# Mutating an antibody against a Streptomyces DUF4240 domain-containing protein

Target sequence: MIDTFWKMVDAQLNELKKAKTADDVIKILGETREGEAFFAGGSGDDVMGALFGAGWSLEWAEADYYWLMKAPDGSQITYIEGDVYRGDKR

Starting antibody, with heavy and light chains each numbered sequentially: VH: QVQLQESGPGLVKPSETLSLTCSISGVSISDRKWSWIRQSPGKGLEWIGYIIGDRYAFYNPSLKSRLTISVDTSKNQFSLKITSVTAADTAVYYCASTRLSPSQLFDYWGQGTPVTVSS VL: EIVLTQSPATLSVSPGGRASLSCRASQSISNYLSWYQQKPGQAPRLVIYGASNRATDISPRFSGSRSGTDFNLTISRMQSGDFAVYFCQQGYRSPRTFGQGTKLEIK

In silico complex, binder last:
């Protein structure tokens, strides 16, 4: 019961390992807060790791909670403390 | 079954460069995050930094100017260099790994290798 | 940098007893708190991750909990192999940081 949230987070991270575009990421996360999507698991490092597994590249990082990655198709996401945006939002 | 083993000199002179290697078996280096962690007699455990496969390294800001973490994929090894060492760098050094995601936990560790900086 | 403060520094418990170890984070780290056991001459061993999940092959006698930024490790029915140093570690943000440790010793 208490691990239902963490099972959902694990499932999202597993789906992110298959994401090929910024649109895929937005769709997989699904929730919103400030950005176009929101990762509720808390660690941007986990999102970054999943996307490395899907073939994305890191364009810049100020911290593991504040970065830009580029998908295999060239589309980009910016991650800011859980909030996810298409494109470069530095 | 993932196995990690540290190697390198146990004694380093002050102002010189500490250099360690971690040999990995049971998994491809590109499939995990690889960390260096040290433990000093009086300070406990300190995370040094990690490298994501052979792509990017992130360093503890307190040590960043002196650190290099690098990968040799052909040997399935990653390494640590700390320049300009002092007595404060005396510690047992561990290599450890986490999954690419989630990566909050260090599930495989080397046995640890003691390094003394003698002045 | 996120500071983890462990207490007490040393805890004495009789075999068969119950231990409760505390770790307080200097800011919110969600559930990204792990506990490690370390015996002399050995590398740390993961016991609890995600605040309350037992690692593989860890006895149900070990349990972890969270209340805000306060985290606890509880060990029931203490056995000889449980006397060790325990560290908490946050995996929320780099730099990853560890608590200073609690030595759990036989009373």
């Amino acid at each position: 019961m208490i691990d239902t949230f963490w099972k959902m987070v694990d499932a999202q991270l597993n789906e992110l390992k298959k994401a090929k575009t910024a649109d895929d990421v937005i769709k997989i996360l699904g929730e919103t807060r400030e950005g176009e999507a929101f990762f509720a698991g808390g660690s941007g490092d986990d999102v970054m790791g999943a996307l490395f597994g899907a073939g994305w590249s890191l364009e810049w990082a100020e911290a593991d909670y504040y970065w830009l990655m580029k998908a295999p198709d060239g589309s980009q996401i910016t991650y800011i403390e859980g909030d996810v945006y298409r494109g470069d939002k530095r | 079954q993932v196995q990690l083993q540290e190697s390198g000199p146990g004694l380093v002179k002050p102002s010189e460069t500490l250099s360690l290697t971690c040999s990995i078996s049971g998994v491809s280096i590109s499939d995990r995050k690889w960390s260096w962690i040290r433990q000093s007699p009086g300070k406990g455990l300190e995370w040094i930094g990690y490298i994501i496969g052979d792509r990017y390294a992130f360093y503890n800001p307190s040590l960043k100017s002196r650190l290099t973490i690098s990968v040799d994929t052909s040997k399935n090894q990653f390494s640590l260099k700390i320049t300009s060492v002092t007595a404060a760098d005396t510690a047992v050094y561990y290599c450890a790994s986490t999954r690419l995601s989630p990566s909050q936990l260090f599930d495989y560790w080397g046995q640890g290798t003691p390094v003394t900086v003698s002045s | 940098e996120i500071v983890l403060t462990q207490s007490p520094a040393t805890l004495s418990v009789s075999p068969g007893g119950r231990a409760s170890l505390s770790c307080r984070a200097s800011q919110s780290i969600s559930n990204y708190l792990s506990w490690y056991q370390q015996k002399p001459g050995q590398a740390p061993r993961l016991v609890i991750y995600g605040a309350s999940n037992r690692a593989t092959d860890i006895s149900p006698r070990f349990s972890g909990s969270r209340s805000g930024t306060d985290f606890n490790l509880t060990i029931s029915r203490m056995q000889s192999g449980d006397f060790a140093v325990y560290f908490c570690q946050q995996g929320y943000r780099s730099p990853r940081t560890f608590g200073q440790g609690t030595k759990l010793e036989i009373k």

Every structure and binding outcome here comes from prediction, and none has been measured.

## Heavy K33R, Y50K, S101K and P102H

Heavy Lys33 and Tyr50 bond to target Asp45, heavy Ser101 hydrogen-bonds to target Lys17 and Asp46, and heavy Pro102 grazes target Asp10. What happens when all four change?

The mutant is predicted to bind far worse than the starting antibody, which remains the current lead. No reliable pose emerges, so the loss cannot be traced to any one mutation.

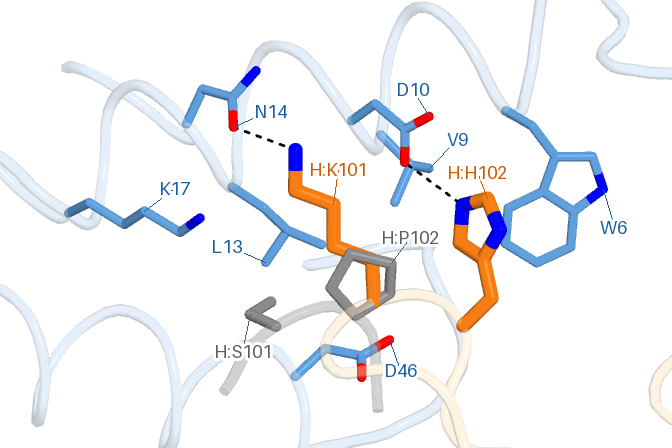
Heavy S101K and P102H near target Asp10, Lys17 and Asp46, with old side chains gray, new ones orange and target residues blue. Throughout, dashed lines are the polar contacts of just the one model drawn; the text follows the consensus of the predictions, so the two can differ.

## Heavy L100F

Heavy Leu100, in CDR-H3, rests against target Gly49. How does an aromatic ring fare there?

Predicted affinity is lower. The pose is uncertain, though the ring may be too bulky for the loop as it stands.

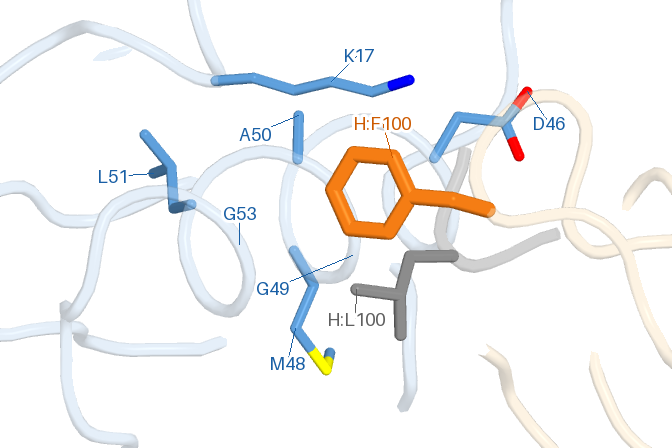
Heavy L100F near target Gly49 and Ala50, overlaid on the earlier pose.

## Heavy L100F and Q104H, light R96K

Heavy Leu100 contacts target Gly49, heavy Gln104 brushes target Asp46, and light Arg96 forms a salt bridge with target Asp45. What do the three mutations do together?

The predicted effect is negative. Heavy Phe100 reaches target Phe52, and light Lys96 pairs with target Asp45 and Asp64. However, heavy Ser101 loses hydrogen bonds to target Lys17 and the Asp46 backbone, which may outweigh those gains.

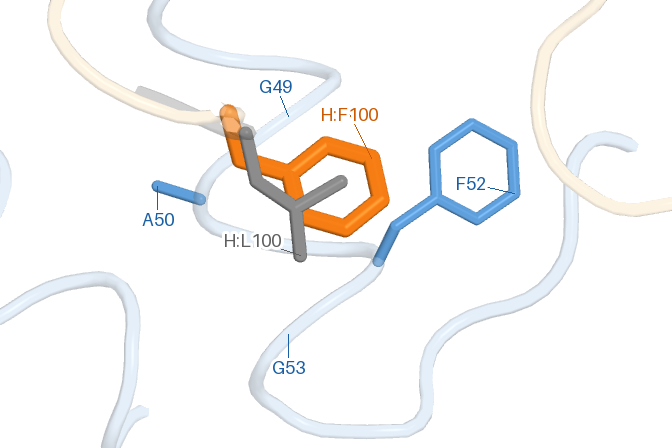
Heavy L100F beside target Gly49 and Phe52.

## Heavy S103A

Heavy Ser103 hydrogen-bonds to target Asp45 and Asp46. How much does its hydroxyl matter?

This mutant is predicted to bind worse. It has no dependable pose, but alanine's inability to donate a side-chain hydrogen bond is a likely cause.

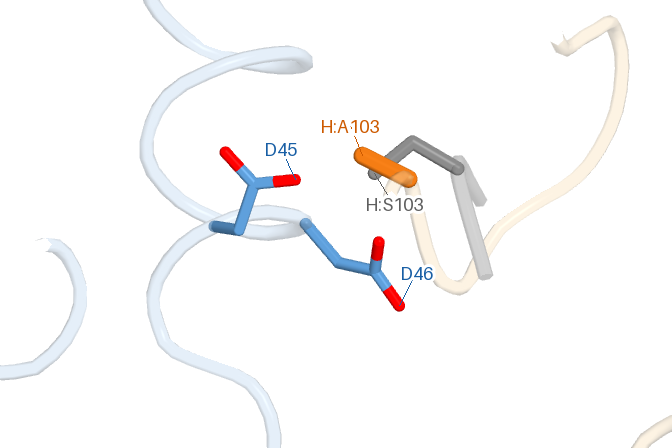
Heavy S103A by target Asp45 and Asp46, overlaid on the earlier pose.

## Heavy F58Q and P102I, light Y92F and R93E

Heavy Phe58 lies against target Met48 and Ala61, and heavy Pro102 grazes target Asp10. Light Tyr92 meets target Gly42, while light Arg93 pairs with target Glu81. What follows from replacing them?

Predicted affinity is much lower, and the pose is unresolved. Light Glu93 could repel target Glu81, although that mutation is not tested alone.

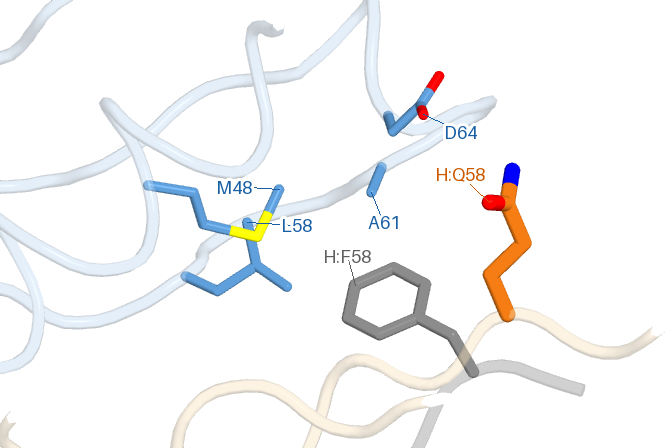
Heavy F58Q near target Met48, Ala61 and Asp64.

## Heavy L100V

Valine is shorter than heavy Leu100, which touches target Gly49. How does the smaller side chain compare?

The current lead stays, as the mutant is predicted to bind worse. Valine may fall short of the target helix, but no trustworthy pose confirms this.

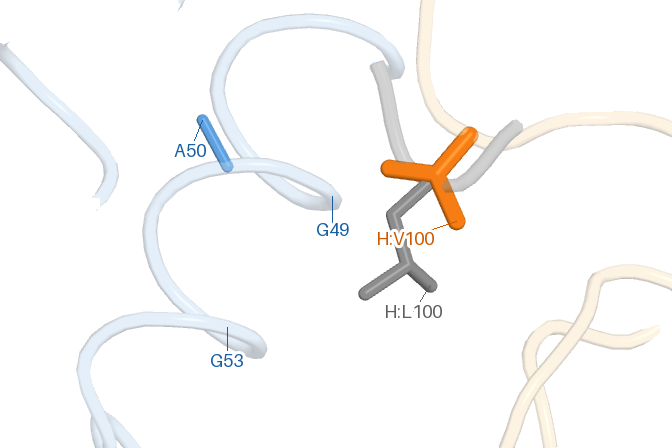
Heavy L100V near target Gly49 and Ala50.

## Heavy P102I

Heavy Pro102 makes only glancing contact with target Asp10, Leu13 and Asp46. What does isoleucine do on its own?

Its predicted effect is negative. Heavy Ile102 merely brushes target Asp46, and despite added packing elsewhere, heavy Ser101 loses hydrogen bonds to target Lys17 and Asp46. Isoleucine may disturb the loop while offering the nearby acids no partner.

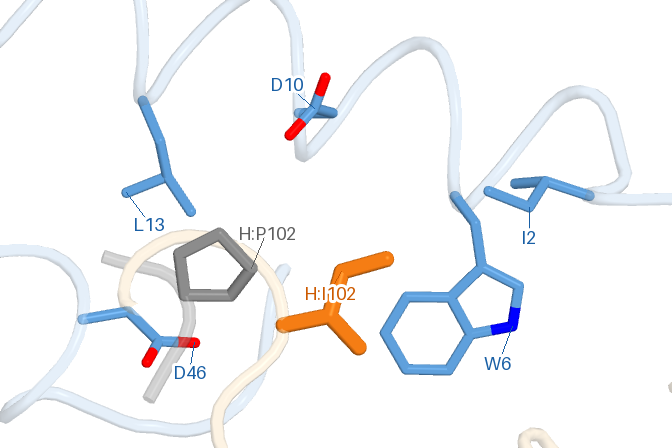
Heavy P102I among target Asp10, Leu13 and Asp46.

## Heavy S103R

Heavy Ser103 bonds to target Asp45 and Asp46, both negatively charged. How does a positive side chain fare between them?

Predicted affinity is far lower, with no reliable pose. The charge is complementary, but the site probably has room only for a small polar group.

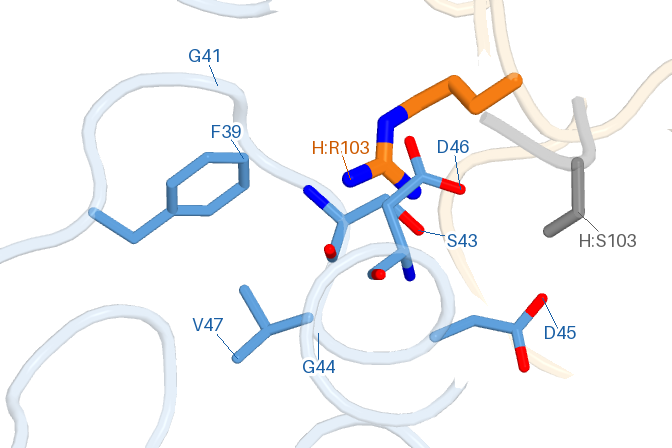
Heavy S103R by target Ser43, Asp45 and Asp46, overlaid on the earlier pose.

## Heavy Y50H and S101D, light R96K

Heavy Tyr50 and light Arg96 both engage target Asp45, while heavy Ser101 sits against target Asp46. What is the effect of this combination?

The mutant is predicted to bind worse, and its placement is uncertain. Repulsion between heavy Asp101 and target Asp46 is plausible, as is a poorer fit around target Asp45.

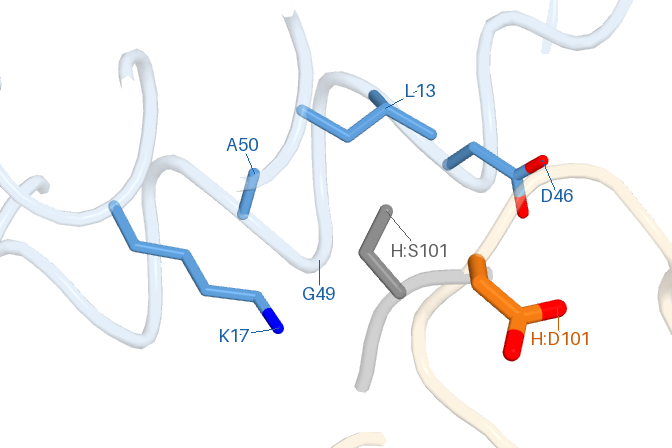
Heavy S101D near target Lys17 and Asp46, overlaid on the earlier pose.

## Heavy Y56D, F58R and P102Q, light Y92S

Heavy Tyr56 and Phe58 cover target Met48, Phe52, Leu58 and Ala61. Heavy Pro102 grazes target Leu13, and light Tyr92 touches target Gly42. What if all become polar or charged?

The predicted effect is strongly negative. No pose is dependable, but putting charges against a hydrophobic patch is a possible cause.

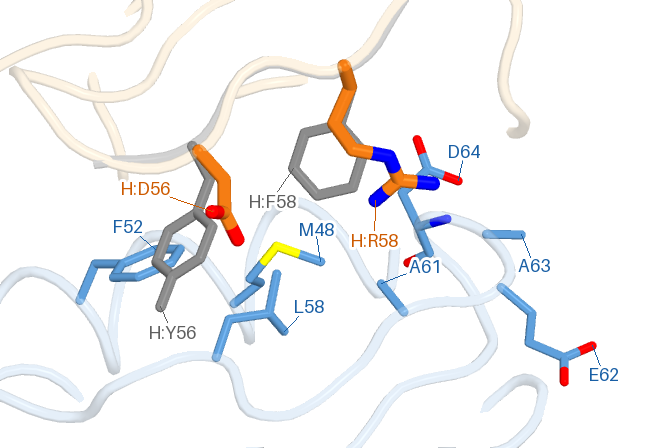
Heavy Y56D and F58R near target Met48, Phe52 and Leu58, overlaid on the earlier pose.

## Heavy R32H, S101G and P102R

Heavy Arg32 has no lasting target contact, heavy Ser101 bonds to target Lys17 and Asp46, and heavy Pro102 skims target Asp10. How does this set compare?

It is predicted to bind better and becomes the current lead. The pose shifts, and heavy Arg102 and Arg99 form salt bridges with target Asp10. Heavy Gly101 keeps a backbone hydrogen bond to target Asp46, while heavy His32 makes no steady contact. The new charge pairing may outweigh lost backbone bonds to target Asp45 and Leu58, though the mutations are not separated here.

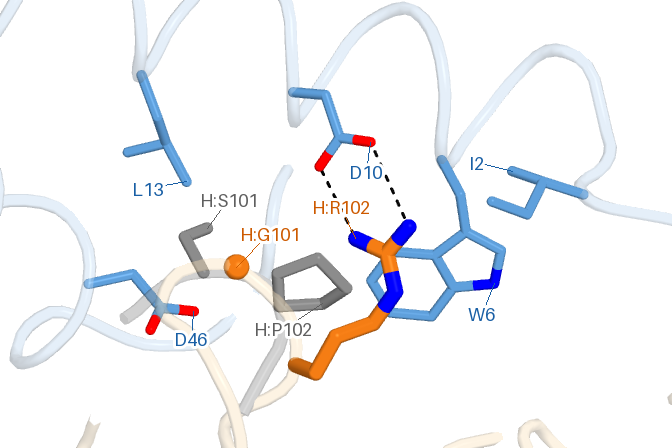
Heavy S101G and P102R near target Asp10 and Asp46, with the old antibody overlaid on the new pose.

## Heavy R55Q, L100F, Q104F and F106L

In the current lead, heavy Arg55 contacts target Phe52, heavy Leu100 meets target Gly49, and heavy Gln104 rests on target Trp6. Heavy Phe106 has no steady partner. What do these four mutations bring?

Predicted affinity is higher, so they are carried forward. Heavy Phe100 spreads across target Lys17, Asp46, Gly49 and Ala50. Heavy Gln55 stays on target Phe52, heavy Phe104 grazes target Asp45, and heavy Leu106 has no steady contact. The bonds from heavy Tyr50 to target Asp45 and heavy Arg99 to target Asp10 disappear. The shifted pose may accommodate a ring at heavy position 100 that was unfavorable earlier, but the gain belongs to the whole set.

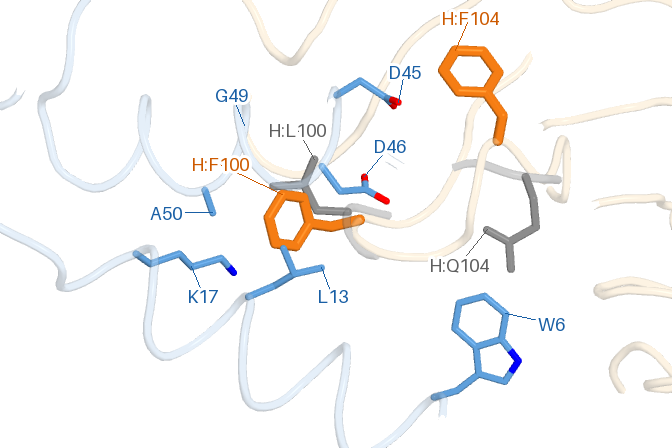
Heavy L100F and Q104F near target Trp6, Asp46 and Gly49.

## Heavy Y56W, R102H and S103G, light R93Y

Heavy Tyr56 lies on target Phe52, Leu58 and Ala61, and heavy Ser103 lightly touches target Asp46. Heavy Arg102 and light Arg93 pair with target Asp10 and Glu81, respectively. How do the replacements fare?

The mutant is predicted to bind worse. Heavy Trp56 retains only target Leu58, and light Tyr93 has no steady contact. Heavy His102 meets target Trp6 and hydrogen-bonds to target Asp10, while the backbone of heavy Gly103 bonds to target Asp46. These contacts probably cannot make up for the lost salt bridges and packing.

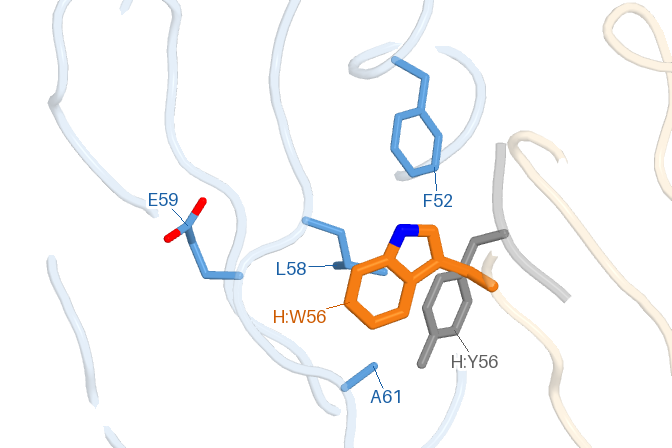
Heavy Y56W beside target Phe52, Leu58 and Ala61.

## Heavy K33R, F58L and F100D

Heavy Lys33 pairs with target Asp45 and Asp46, heavy Phe58 spans target Met48 to Asp64, and heavy Phe100 covers target Asp46 and Gly49. What results from changing all three?

Predicted affinity is much lower, and no reliable pose is found. Heavy Asp100 would trade packing for a negative charge near target Asp46, one possible contributor.

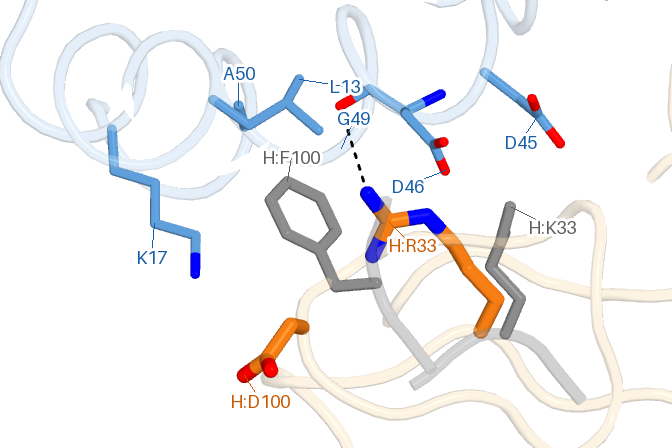
Heavy K33R and F100D near target Asp45, Asp46 and Gly49.

## Heavy F104R

Heavy Phe104 only skims target Asp45. What does arginine do this close to an acid?

The predicted effect is strongly negative. Heavy Arg104 bonds to the backbone of target Gly42 and touches target Ser43, and heavy Tyr50 regains its bond to target Asp45. These contacts do not explain the loss, though burying a charge without a salt bridge might.

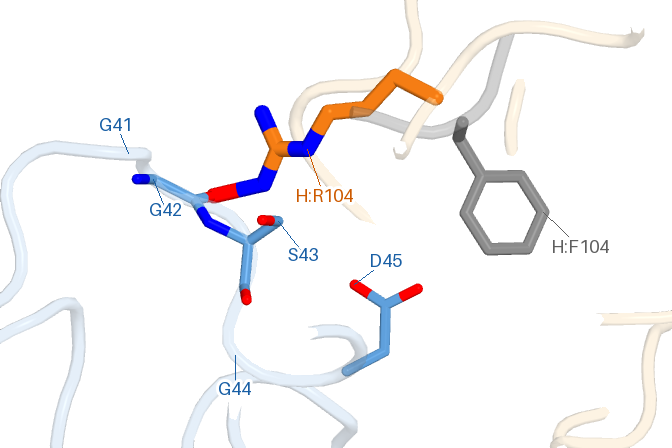
Heavy F104R by target Gly42, Ser43 and Asp45.

## Heavy F58N

Heavy Phe58, in CDR-H2, presses against target Met48, Ala61, Ala63 and Asp64. How does a smaller, polar residue compare?

This mutant is predicted to bind better and takes over as the current lead. Heavy Asn58 just brushes target Asp64, but heavy Tyr50 hydrogen-bonds to target Asp45 again and heavy Ile52 reaches target Phe52. Heavy Lys33 and Phe100 lose contacts with target Asp46. Removing the ring may let its neighbors settle more favorably. Glutamine, arginine and leucine appeared here only alongside other mutations, so their own effects are unknown.

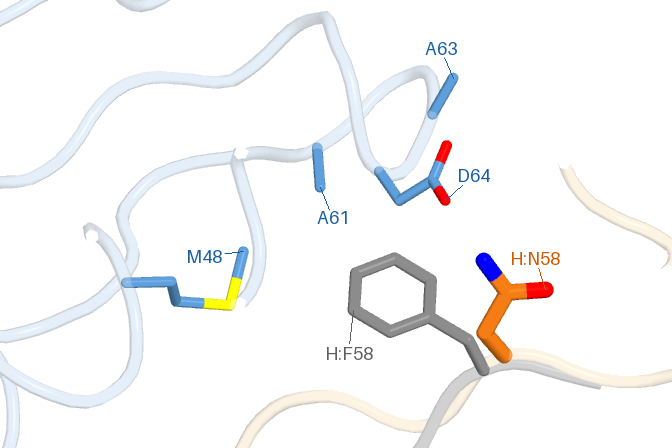
Heavy F58N near target Met48, Ala61 and Asp64.

## Heavy F100L

Heavy Phe100 now rests on target Gly49 alone. What happens if the original leucine returns?

Predicted affinity is far lower. Heavy Leu100 also touches target Gly49, and the small changes elsewhere do little to explain the drop. A flat ring may fit the exposed glycine better in this pose. Since the starting antibody favors leucine, the preference appears to depend on the surrounding residues.

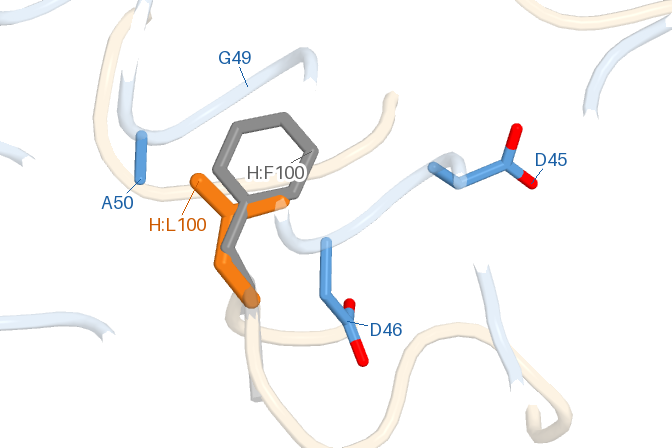
Heavy F100L beside target Asp46, Gly49 and Ala50.

## Heavy R102H

Heavy Arg102 lies against target Trp6 and forms a salt bridge with target Asp10. What does histidine do as a lone mutation?

The mutant is predicted to bind far worse. Heavy His102 only grazes target Asp10 and Asp46, and heavy Arg99 loses the salt bridge to target Asp10 that it had regained. Shorter and mostly uncharged, histidine probably cannot supply arginine's reach and charge.

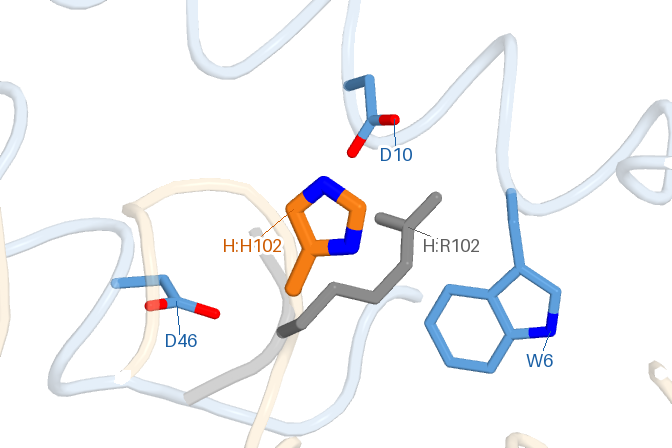
Heavy R102H among target Trp6, Asp10 and Asp46.

## What this target wants

The best design carries heavy R32H, R55Q, F58N, L100F, S101G, P102R, Q104F and F106L, with the light chain unchanged. It is predicted to bind far better than the start, with a confidently modelled interface.

Final sequence: VH: QVQLQESGPGLVKPSETLSLTCSISGVSISDHKWSWIRQSPGKGLEWIGYIIGDQYANYNPSLKSRLTISVDTSKNQFSLKITSVTAADTAVYYCASTRFGRSFLLDYWGQGTPVTVSS VL: EIVLTQSPATLSVSPGGRASLSCRASQSISNYLSWYQQKPGQAPRLVIYGASNRATDISPRFSGSRSGTDFNLTISRMQSGDFAVYFCQQGYRSPRTFGQGTKLEIK

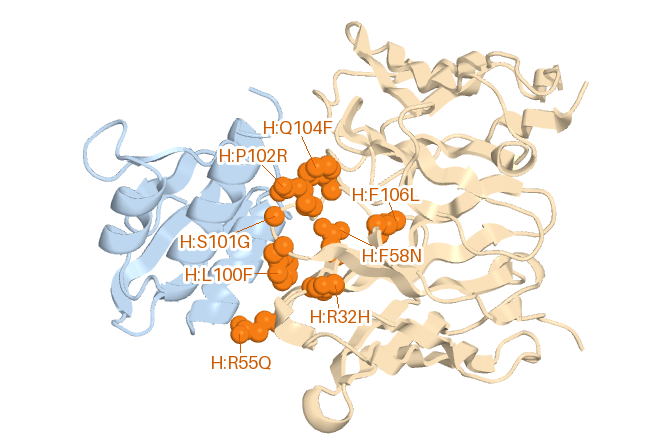
The final complex, with the target pale blue, the antibody pale orange and mutated side chains as orange spheres.

The predictions favor well-placed positive charges and hydrogen-bond donors against this acidic surface. Heavy Arg102 and Arg99 pair with target Asp10. Heavy Lys33, heavy Tyr50 and light Arg96 surround target Asp45, light Ser94 bonds to target Asp64, and light Arg93 meets target Glu81. At target Asp46, the favored loop offers the backbone of heavy Gly101 and the small hydroxyl of heavy Ser103.

Aromatic rings supply much of the packing: heavy Phe100 on target Gly49, heavy Phe104 and light Tyr32 on target Trp6, and heavy Tyr56 on target Met48, Leu58 and Ala61. Nearby, heavy position 58 is predicted to do better with asparagine than phenylalanine.

The predictions argue against arginine at heavy 103 or 104, removing the hydroxyl at heavy 103, and histidine or isoleucine at heavy 102. New acidic side chains also look unfavorable, though they appear only in combinations. At heavy 100, phenylalanine is favored only once other mutations have changed its surroundings.